The starting design was a 73-residue helical minibinder, modelled against sulfite reductase from unclassified Desulfobacterales (the sequence used may be one domain of the protein).

Target sequence: MPTVEYEGKTFTVDEDGFIDNFENWSPEWVRYVKTVEGIEELNDEHHKCVDFLQEYYKKNGIAPMVRVFSKVTGYKLKHIYELFPSGPGKGACKMAGLPKPTGCV

Starting binder sequence: GLSKKERRAADRIFIEFLPAMDNSPPSEPIRILERTVRKLKKHISSKEDIYAYLMAKGIQVFFSEKQIIAAIQ

Predicted starting complex, target first:
Amino acid sequence: MPTVEYEGKTFTVDEDGFIDNFENWSPEWVRYVKTVEGIEELNDEHHKCVDFLQEYYKKNGIAPMVRVFSKVTGYKLKHIYELFPSGPGKGACKMAGLPKPTGCV
Amino acid sequence: GLSKKERRAADRIFIEFLPAMDNSPPSEPIRILERTVRKLKKHISSKEDIYAYLMAKGIQVFFSEKQIIAAIQ
Repeated sequence: MPTVEYEGKTFTVDEDGFIDNFENWSPEWVRYVKTVEGIEELNDEHHKCVDFLQEYYKKNGIAPMVRVFSKVTGYKLKHIYELFPSGPGKGACKMAGLPKPTGCV
Repeated sequence: GLSKKERRAADRIFIEFLPAMDNSPPSEPIRILERTVRKLKKHISSKEDIYAYLMAKGIQVFFSEKQIIAAIQ
């Protein structure tokens, strides 16, 4: 399995670069994904998205559908892509340490 | 990969895709994808480059890989 080393931490990732186990998530992972996404600075809106995603996953055991993500945060897709250039799945869910969301709209 | 000119055109087209997806009922997204691919093809001749671009934009959250491949053909 591939690994990523960042800021003294080693993460095991799947073939798409998602962390293999949510319990291995840490602030270093967030900063790694920030770099990969090309995000200049994380702001309160990024943190709102990550916090929502992690709380949803802890409660439900799966990543939310994009429509749920958008509805609960109040962010339309354009804004989610402004925050996370790779989108709600490969950007936001990856940063939150979640598995890939299901591929239905 | 894409040239700088091709990437800028693709990014403009993708920005139009997003509000269309936000406003569509669940049965309409495949039509939006097909339209987006038609526009991309006006600027990008390589199907492989179109596929790589769309996969990098993370559209797997909306469509299956089979749907994406079919739309690019």

The binder's first helix lay across a helical patch of the target, with Phe14 against target Tyr81 and Leu18 against target Leu77, Lys78 and Tyr81. Binder Asp22 touched target Lys76 and Leu77 and hydrogen-bonded to the latter's backbone. From a loop, binder Val61 met target Val66 and Pro101, while Phe62 met target Val66, Leu77 and Val105. The backbones of binder Ser24, Met55 and Lys57 hydrogen-bonded to target Arg67, Lys90 and Tyr81, respectively.

All structures and binding outcomes here were computed, with no affinity measurements to support them. Each mutant was built from and compared with the reference, the best design so far, which at first was the starting design.

## Mutant 1: position 61

The p.Val61Glu mutant was a poorer predicted binder. Valine had rested against the target's nonpolar Val66 and Pro101. Glutamate instead lay against target Gly89 and hydrogen-bonded to the backbone of Gly89 and Lys90. The new bonds apparently did not repay the lost packing and the cost of drawing a charged group out of water.

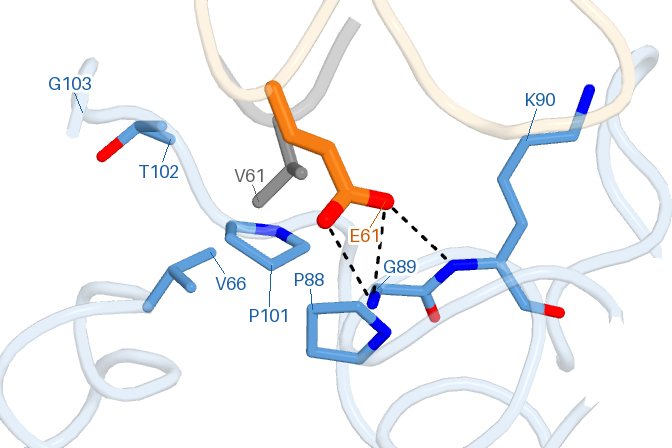
The p.Val61Glu site near target Val66, Gly89, Lys90 and Pro101, with the old side chain gray, the new one orange and target residues blue. Throughout, dashed lines are the polar contacts of just the one model drawn; the discussion ignores those that don't recur across predictions.

## Mutant 2: position 62

With p.Phe62Tyr, predicted binding was far weaker, and the binder could not be placed reliably. Phenylalanine had sat against target Val66, Leu77 and Val105, all hydrophobic. Tyrosine adds only a hydroxyl, but that group needs room and a hydrogen-bonding partner, which this patch may not offer.

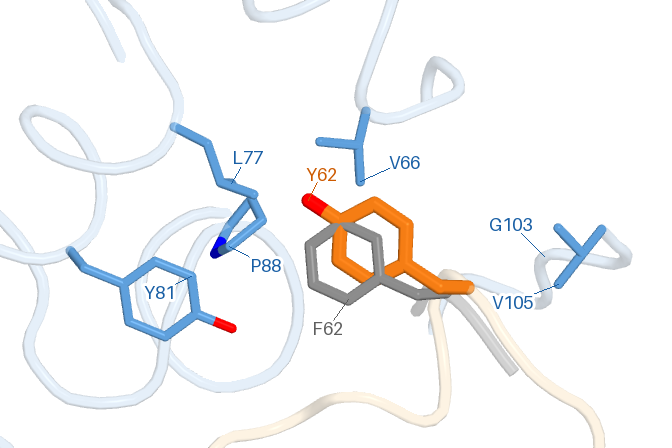
The p.Phe62Tyr site with target Val66, Leu77, Tyr81 and Val105.

## Mutant 3: position 62

The p.Phe62Lys mutant ranked far lower, with no dependable binding geometry. A flexible, charged chain replaced the flat ring that had covered target Val66, Leu77 and Val105. As with tyrosine, the likely difficulty was a polar group in nonpolar surroundings.

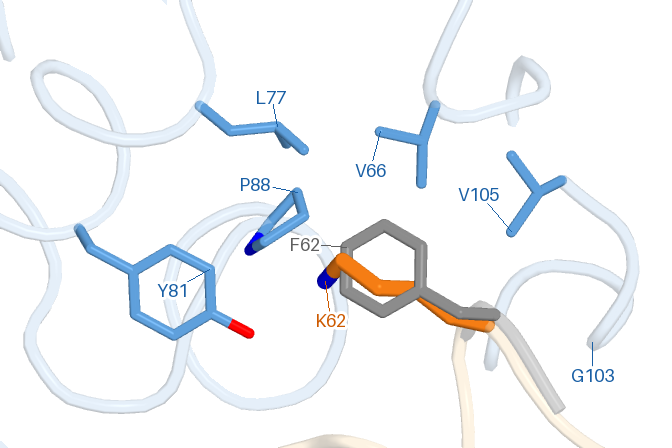
The p.Phe62Lys variant laid onto the reference pose, with target Val66, Leu77, Tyr81 and Val105.

## Mutant 4: position 18

The mutation p.Leu18Val was predicted to impair binding severely, leaving the complex poorly defined. Leucine had reached target Leu77, Lys78 and Tyr81. Valine is also hydrophobic, but it is shorter and less suited to a helix, so reach and shape probably mattered as well as chemistry.

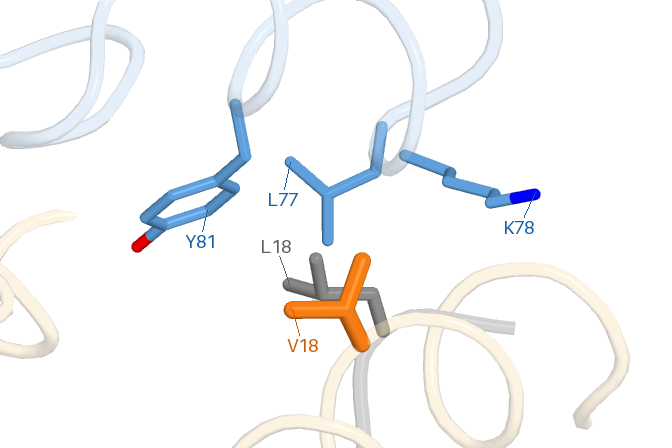
The p.Leu18Val site with target Leu77, Lys78 and Tyr81.

## Mutant 5: position 57

After p.Lys57His, the modelled interaction became much weaker, and the binder's placement was uncertain. Lys57 had hydrogen-bonded to target Tyr81 through its backbone, which histidine shares, so the contacts do not explain the loss. The ring may have disturbed the binder's third helix.

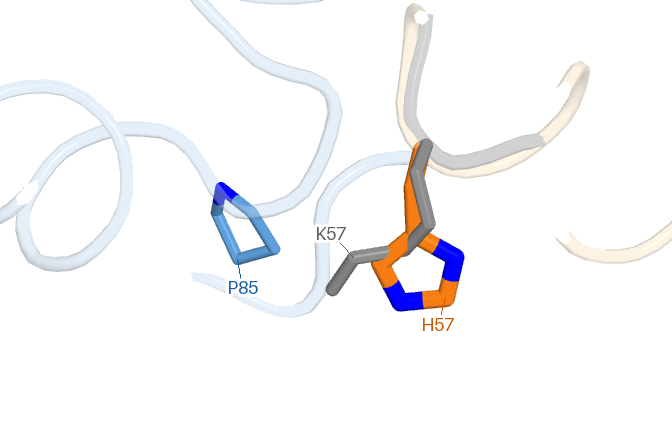
The p.Lys57His variant laid onto the reference pose, with target Pro85.

## Mutant 6: positions 24 and 61

Combining p.Ser24Gly with p.Val61Glu gave a poorer predicted binder. Position 24 lost its backbone hydrogen bond to target Arg67, and Glu61 again traded nonpolar packing for bonds to the backbone of target Gly89 and Lys90. Elsewhere, binder Asp22 gained a hydrogen bond to the backbone of target Lys78, while binder Leu18 lost contact with target Leu77. Because p.Val61Glu had also ranked lower alone, glycine's contribution was unclear.

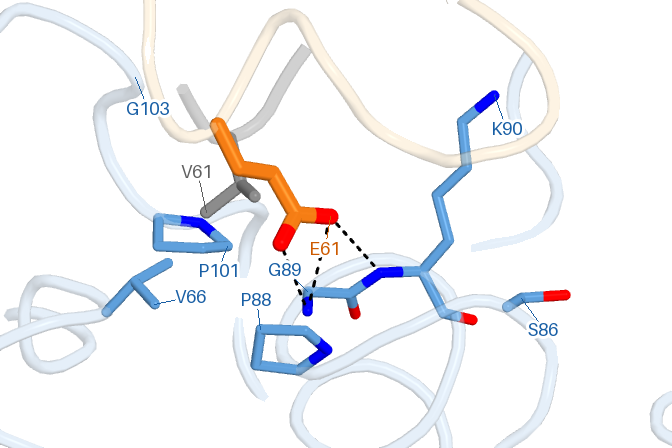
The p.Val61Glu site in the double mutant, with target Val66, Gly89, Lys90 and Pro101.

## Mutant 7: position 61

Predicted binding was much weaker with p.Val61Lys, and no credible arrangement emerged. Both charges had now fared worse than valine beside target Val66 and Pro101, suggesting a site unsuited to long, charged side chains. Repulsion from nearby target Lys90 may have added to lysine's penalty.

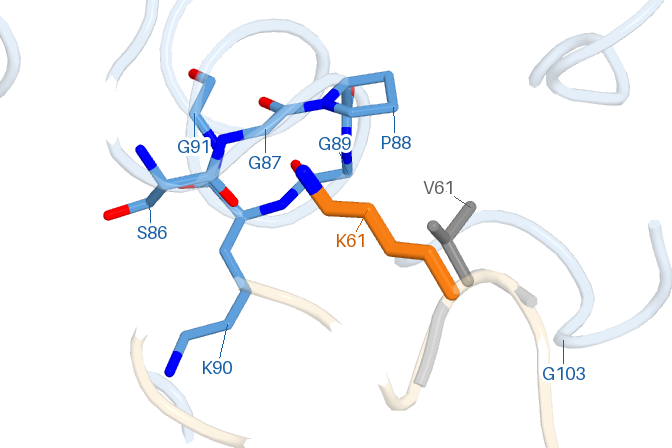
The p.Val61Lys variant laid onto the reference pose, with target Pro88, Gly89 and Lys90.

## Mutant 8: positions 18 and 26

The mutant carrying p.Leu18Arg and p.Pro26Ala ranked far lower and could not be positioned with confidence. Arginine brought a bulky positive group to the site facing target Leu77, Lys78 and Tyr81, a plausible mismatch. Pro26 had only grazed target Arg67 and Val105, but it may have stiffened its loop, so neither mutation could be blamed alone.

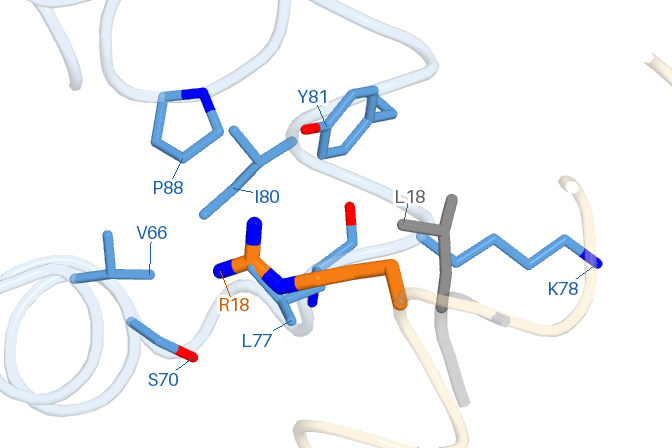
The p.Leu18Arg site laid onto the reference pose, with target Leu77, Lys78 and Tyr81.

## Mutant 9: positions 14 and 62

Together, p.Phe14Leu and p.Phe62Tyr were predicted to impair binding greatly, and the model settled on no reliable complex. Leucine removed the aromatic ring that had met target Tyr81, while tyrosine again brought a hydroxyl to the hydrophobic patch. Since p.Phe62Tyr alone had caused a large loss, this mutant revealed little about Leu14.

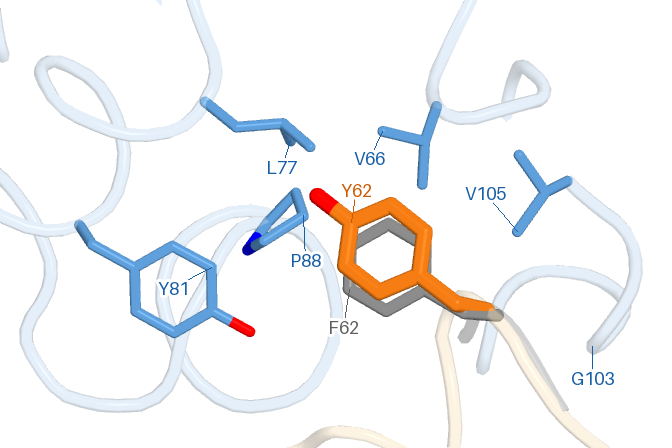
The p.Phe62Tyr site in the double mutant, laid onto the reference pose, with target Val66, Leu77 and Val105.

## Mutant 10: positions 14 and 25

The modelled interaction became far weaker with p.Phe14Tyr and p.Pro25Asp, and the binding mode was unresolved. Tyrosine added polarity to the ring facing target Tyr81. Aspartate replaced a rigid proline that had only brushed target Arg67. Any attraction to that arginine was evidently insufficient, but the effects of the two mutations could not be separated.

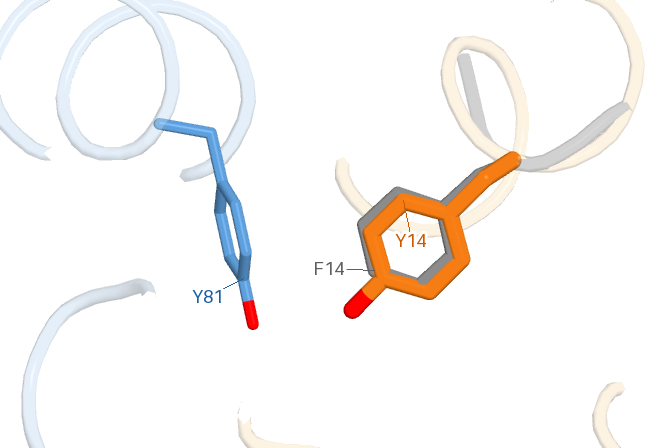
The p.Phe14Tyr site laid onto the reference pose, with target Tyr81.

## Mutant 11: positions 61 and 62

Pairing p.Val61Glu with p.Phe62Leu produced a much poorer predicted binder, without a trustworthy placement. Both original residues had leaned on target Val66. The drop exceeded that for p.Val61Glu alone, suggesting that leucine, although hydrophobic, could not replace the broad phenyl ring in this background.

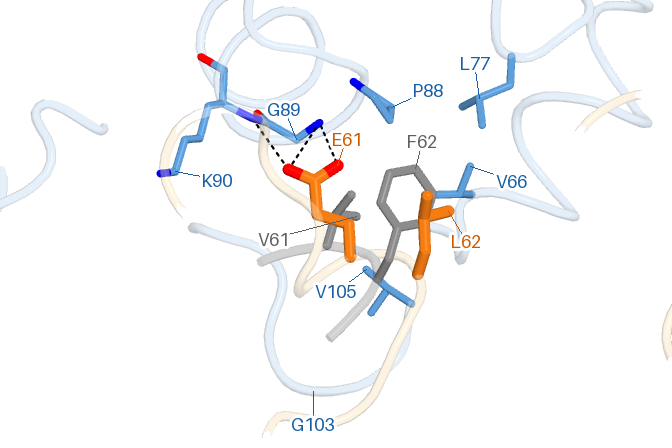
The p.Val61Glu and p.Phe62Leu sites with target Val66, Leu77, Gly89, Lys90 and Val105.

## Mutant 12: positions 22 and 61

With p.Asp22Gln and p.Val61Ala, predicted binding was stronger. Glutamine kept aspartate's contacts with target Lys76 and Leu77, including the hydrogen bond to the Leu77 backbone. Longer, and able to donate as well as accept hydrogen bonds, it also bonded to target Ser70. Alanine only skimmed the target around Val66 and Pro101, while binder Phe62 gained contact with target Tyr81, perhaps because its smaller neighbor let the loop resettle. Neither mutation was tested alone, and both were carried into the new reference.

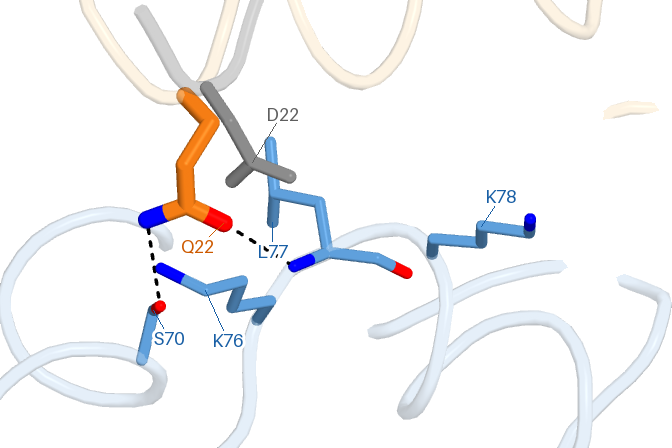
The p.Asp22Gln site with target Ser70, Lys76, Leu77 and Lys78.

## Mutant 13: position 55

The mutation p.Met55Asp was predicted to improve binding. Methionine had engaged target Lys90 through a backbone hydrogen bond. Aspartate preserved that bond and added a salt bridge to the same lysine, so the gain probably came from adding a complementary charge while keeping the existing contact. This mutant became the reference.

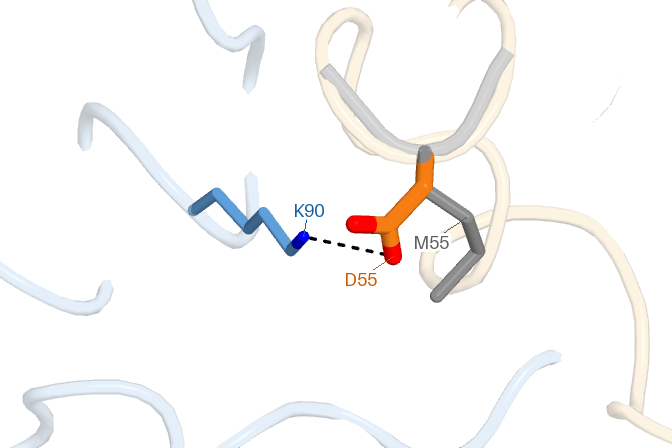
The p.Met55Asp site with target Lys90.

## Mutant 14: positions 62 and 63

The combination of p.Phe62Asn and p.Phe63Asp ranked far lower. In the reference, Phe62 had lain against target Val66, Leu77 and Tyr81, and Phe63 had lightly touched target Gly103 and Val105. Neither small, polar replacement held a lasting contact, and the binder shifted position. The pair had probably stripped the loop of its hydrophobic anchor.

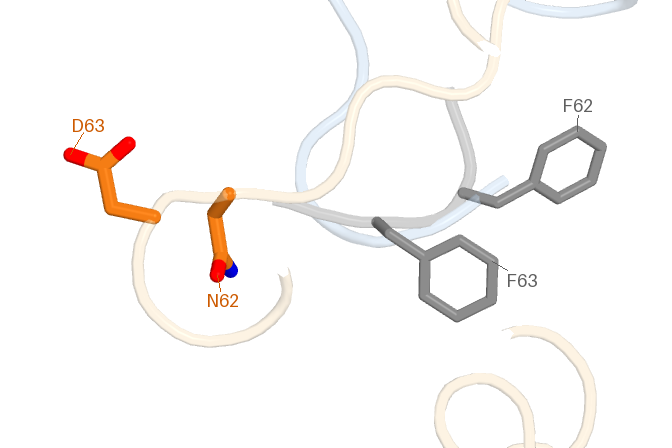
The p.Phe62Asn and p.Phe63Asp sites, with the old binder laid onto the new pose and no target residue close enough to be drawn.

## Mutant 15: position 19

The p.Pro19Glu mutant was a better predicted binder, although neither residue made a persistent contact with the target. Instead, binder Ile15 gained packing against target Lys78. Proline cannot donate the backbone hydrogen bond that a helix normally uses, so replacing it may have let the first helix sit better. Glutamate could also suit the target's nearby lysines at a distance. The mutation was carried into the reference.

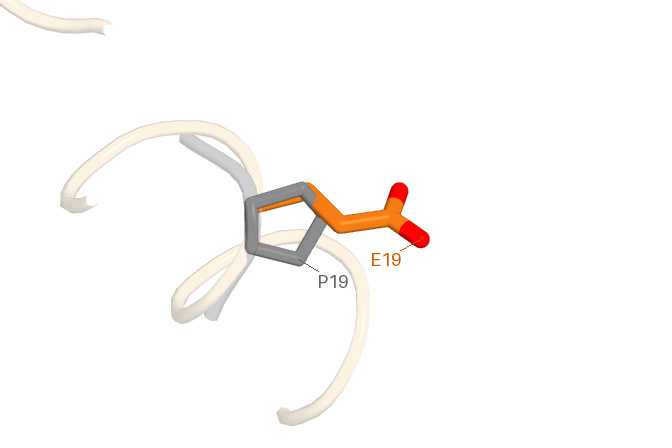
The p.Pro19Glu site, with no target residue close enough to be drawn.

## Mutant 16: positions 58 and 62

Introducing p.Gly58Leu with p.Phe62Tyr made predicted binding far weaker and left the binder's position in doubt. Gly58 had made only glancing contact with target Tyr81, Ser86 and Lys90, and leucine may have crowded that space. However, p.Phe62Tyr had already been damaging alone in the starting design, so it could account for the result.

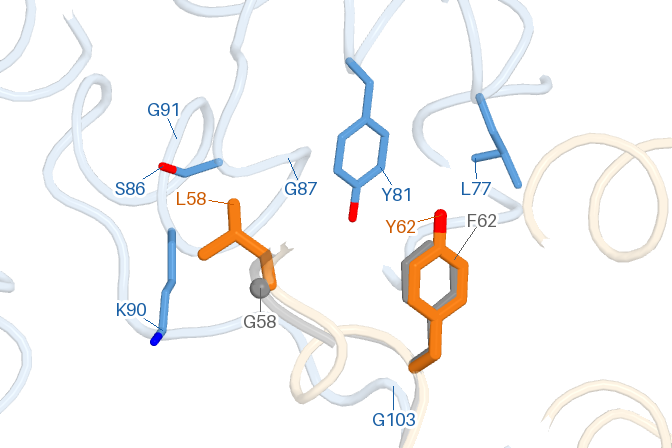
The p.Gly58Leu and p.Phe62Tyr variant laid onto the reference pose, with target Leu77, Tyr81, Ser86 and Lys90.

## Mutant 17: position 14

With p.Phe14Ser, the modelled interaction became much weaker, and no convincing complex formed. Small, polar serine could hardly reproduce phenylalanine's contact with target Tyr81. This single mutation supported an important role for Phe14, probably through its large nonpolar face.

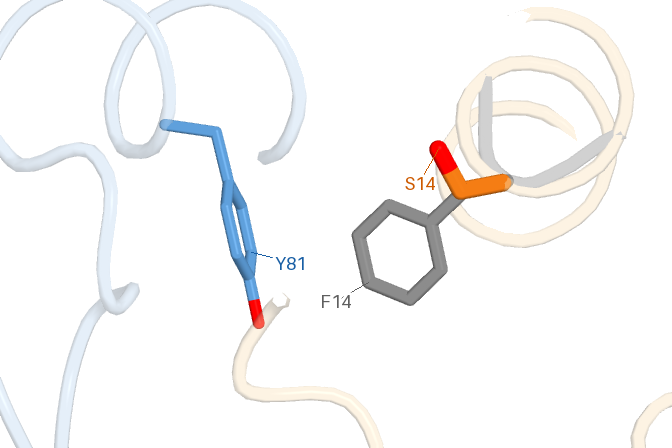
The p.Phe14Ser variant laid onto the reference pose, with target Tyr81.

## The final design

The best design was mutant 15, which carried p.Pro19Glu, p.Asp22Gln, p.Met55Asp and p.Val61Ala. It ranked far higher than the starting design, and its interface was predicted with confidence.

Final binder sequence: GLSKKERRAADRIFIEFLEAMQNSPPSEPIRILERTVRKLKKHISSKEDIYAYLDAKGIQAFFSEKQIIAAIQ

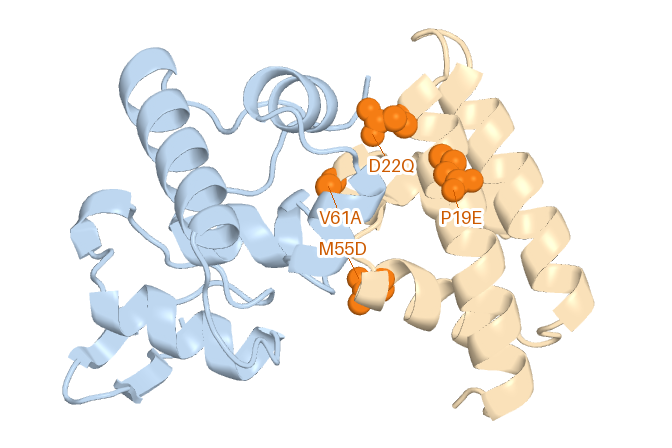
The whole final complex, with the target pale blue, the binder pale orange and the side chains that differ from the start shown as orange spheres.

The predictions favored a closely fitted hydrophobic center over target Val66, Leu77 and Tyr81. The binder supplied it with phenylalanines at 14 and 62 and leucine at 18, while Ile15 rested against target Lys78. Every mutant that altered position 14, 18 or 62 ranked far lower, even with substitutions as conservative as valine at 18 or tyrosine at 62.

Around that center, the predictions favored polar side chains with well-placed partners: binder Asp55 for target Lys90 and, as part of a double mutant, binder Gln22 for target Ser70 and the Leu77 backbone. They also favored glutamate over proline at binder position 19, a small nonpolar residue at 61, and keeping Lys57, whose backbone bonded to target Tyr81. The changes they argued against were long, charged side chains at 61, histidine at 57, and smaller or more polar residues in the hydrophobic center.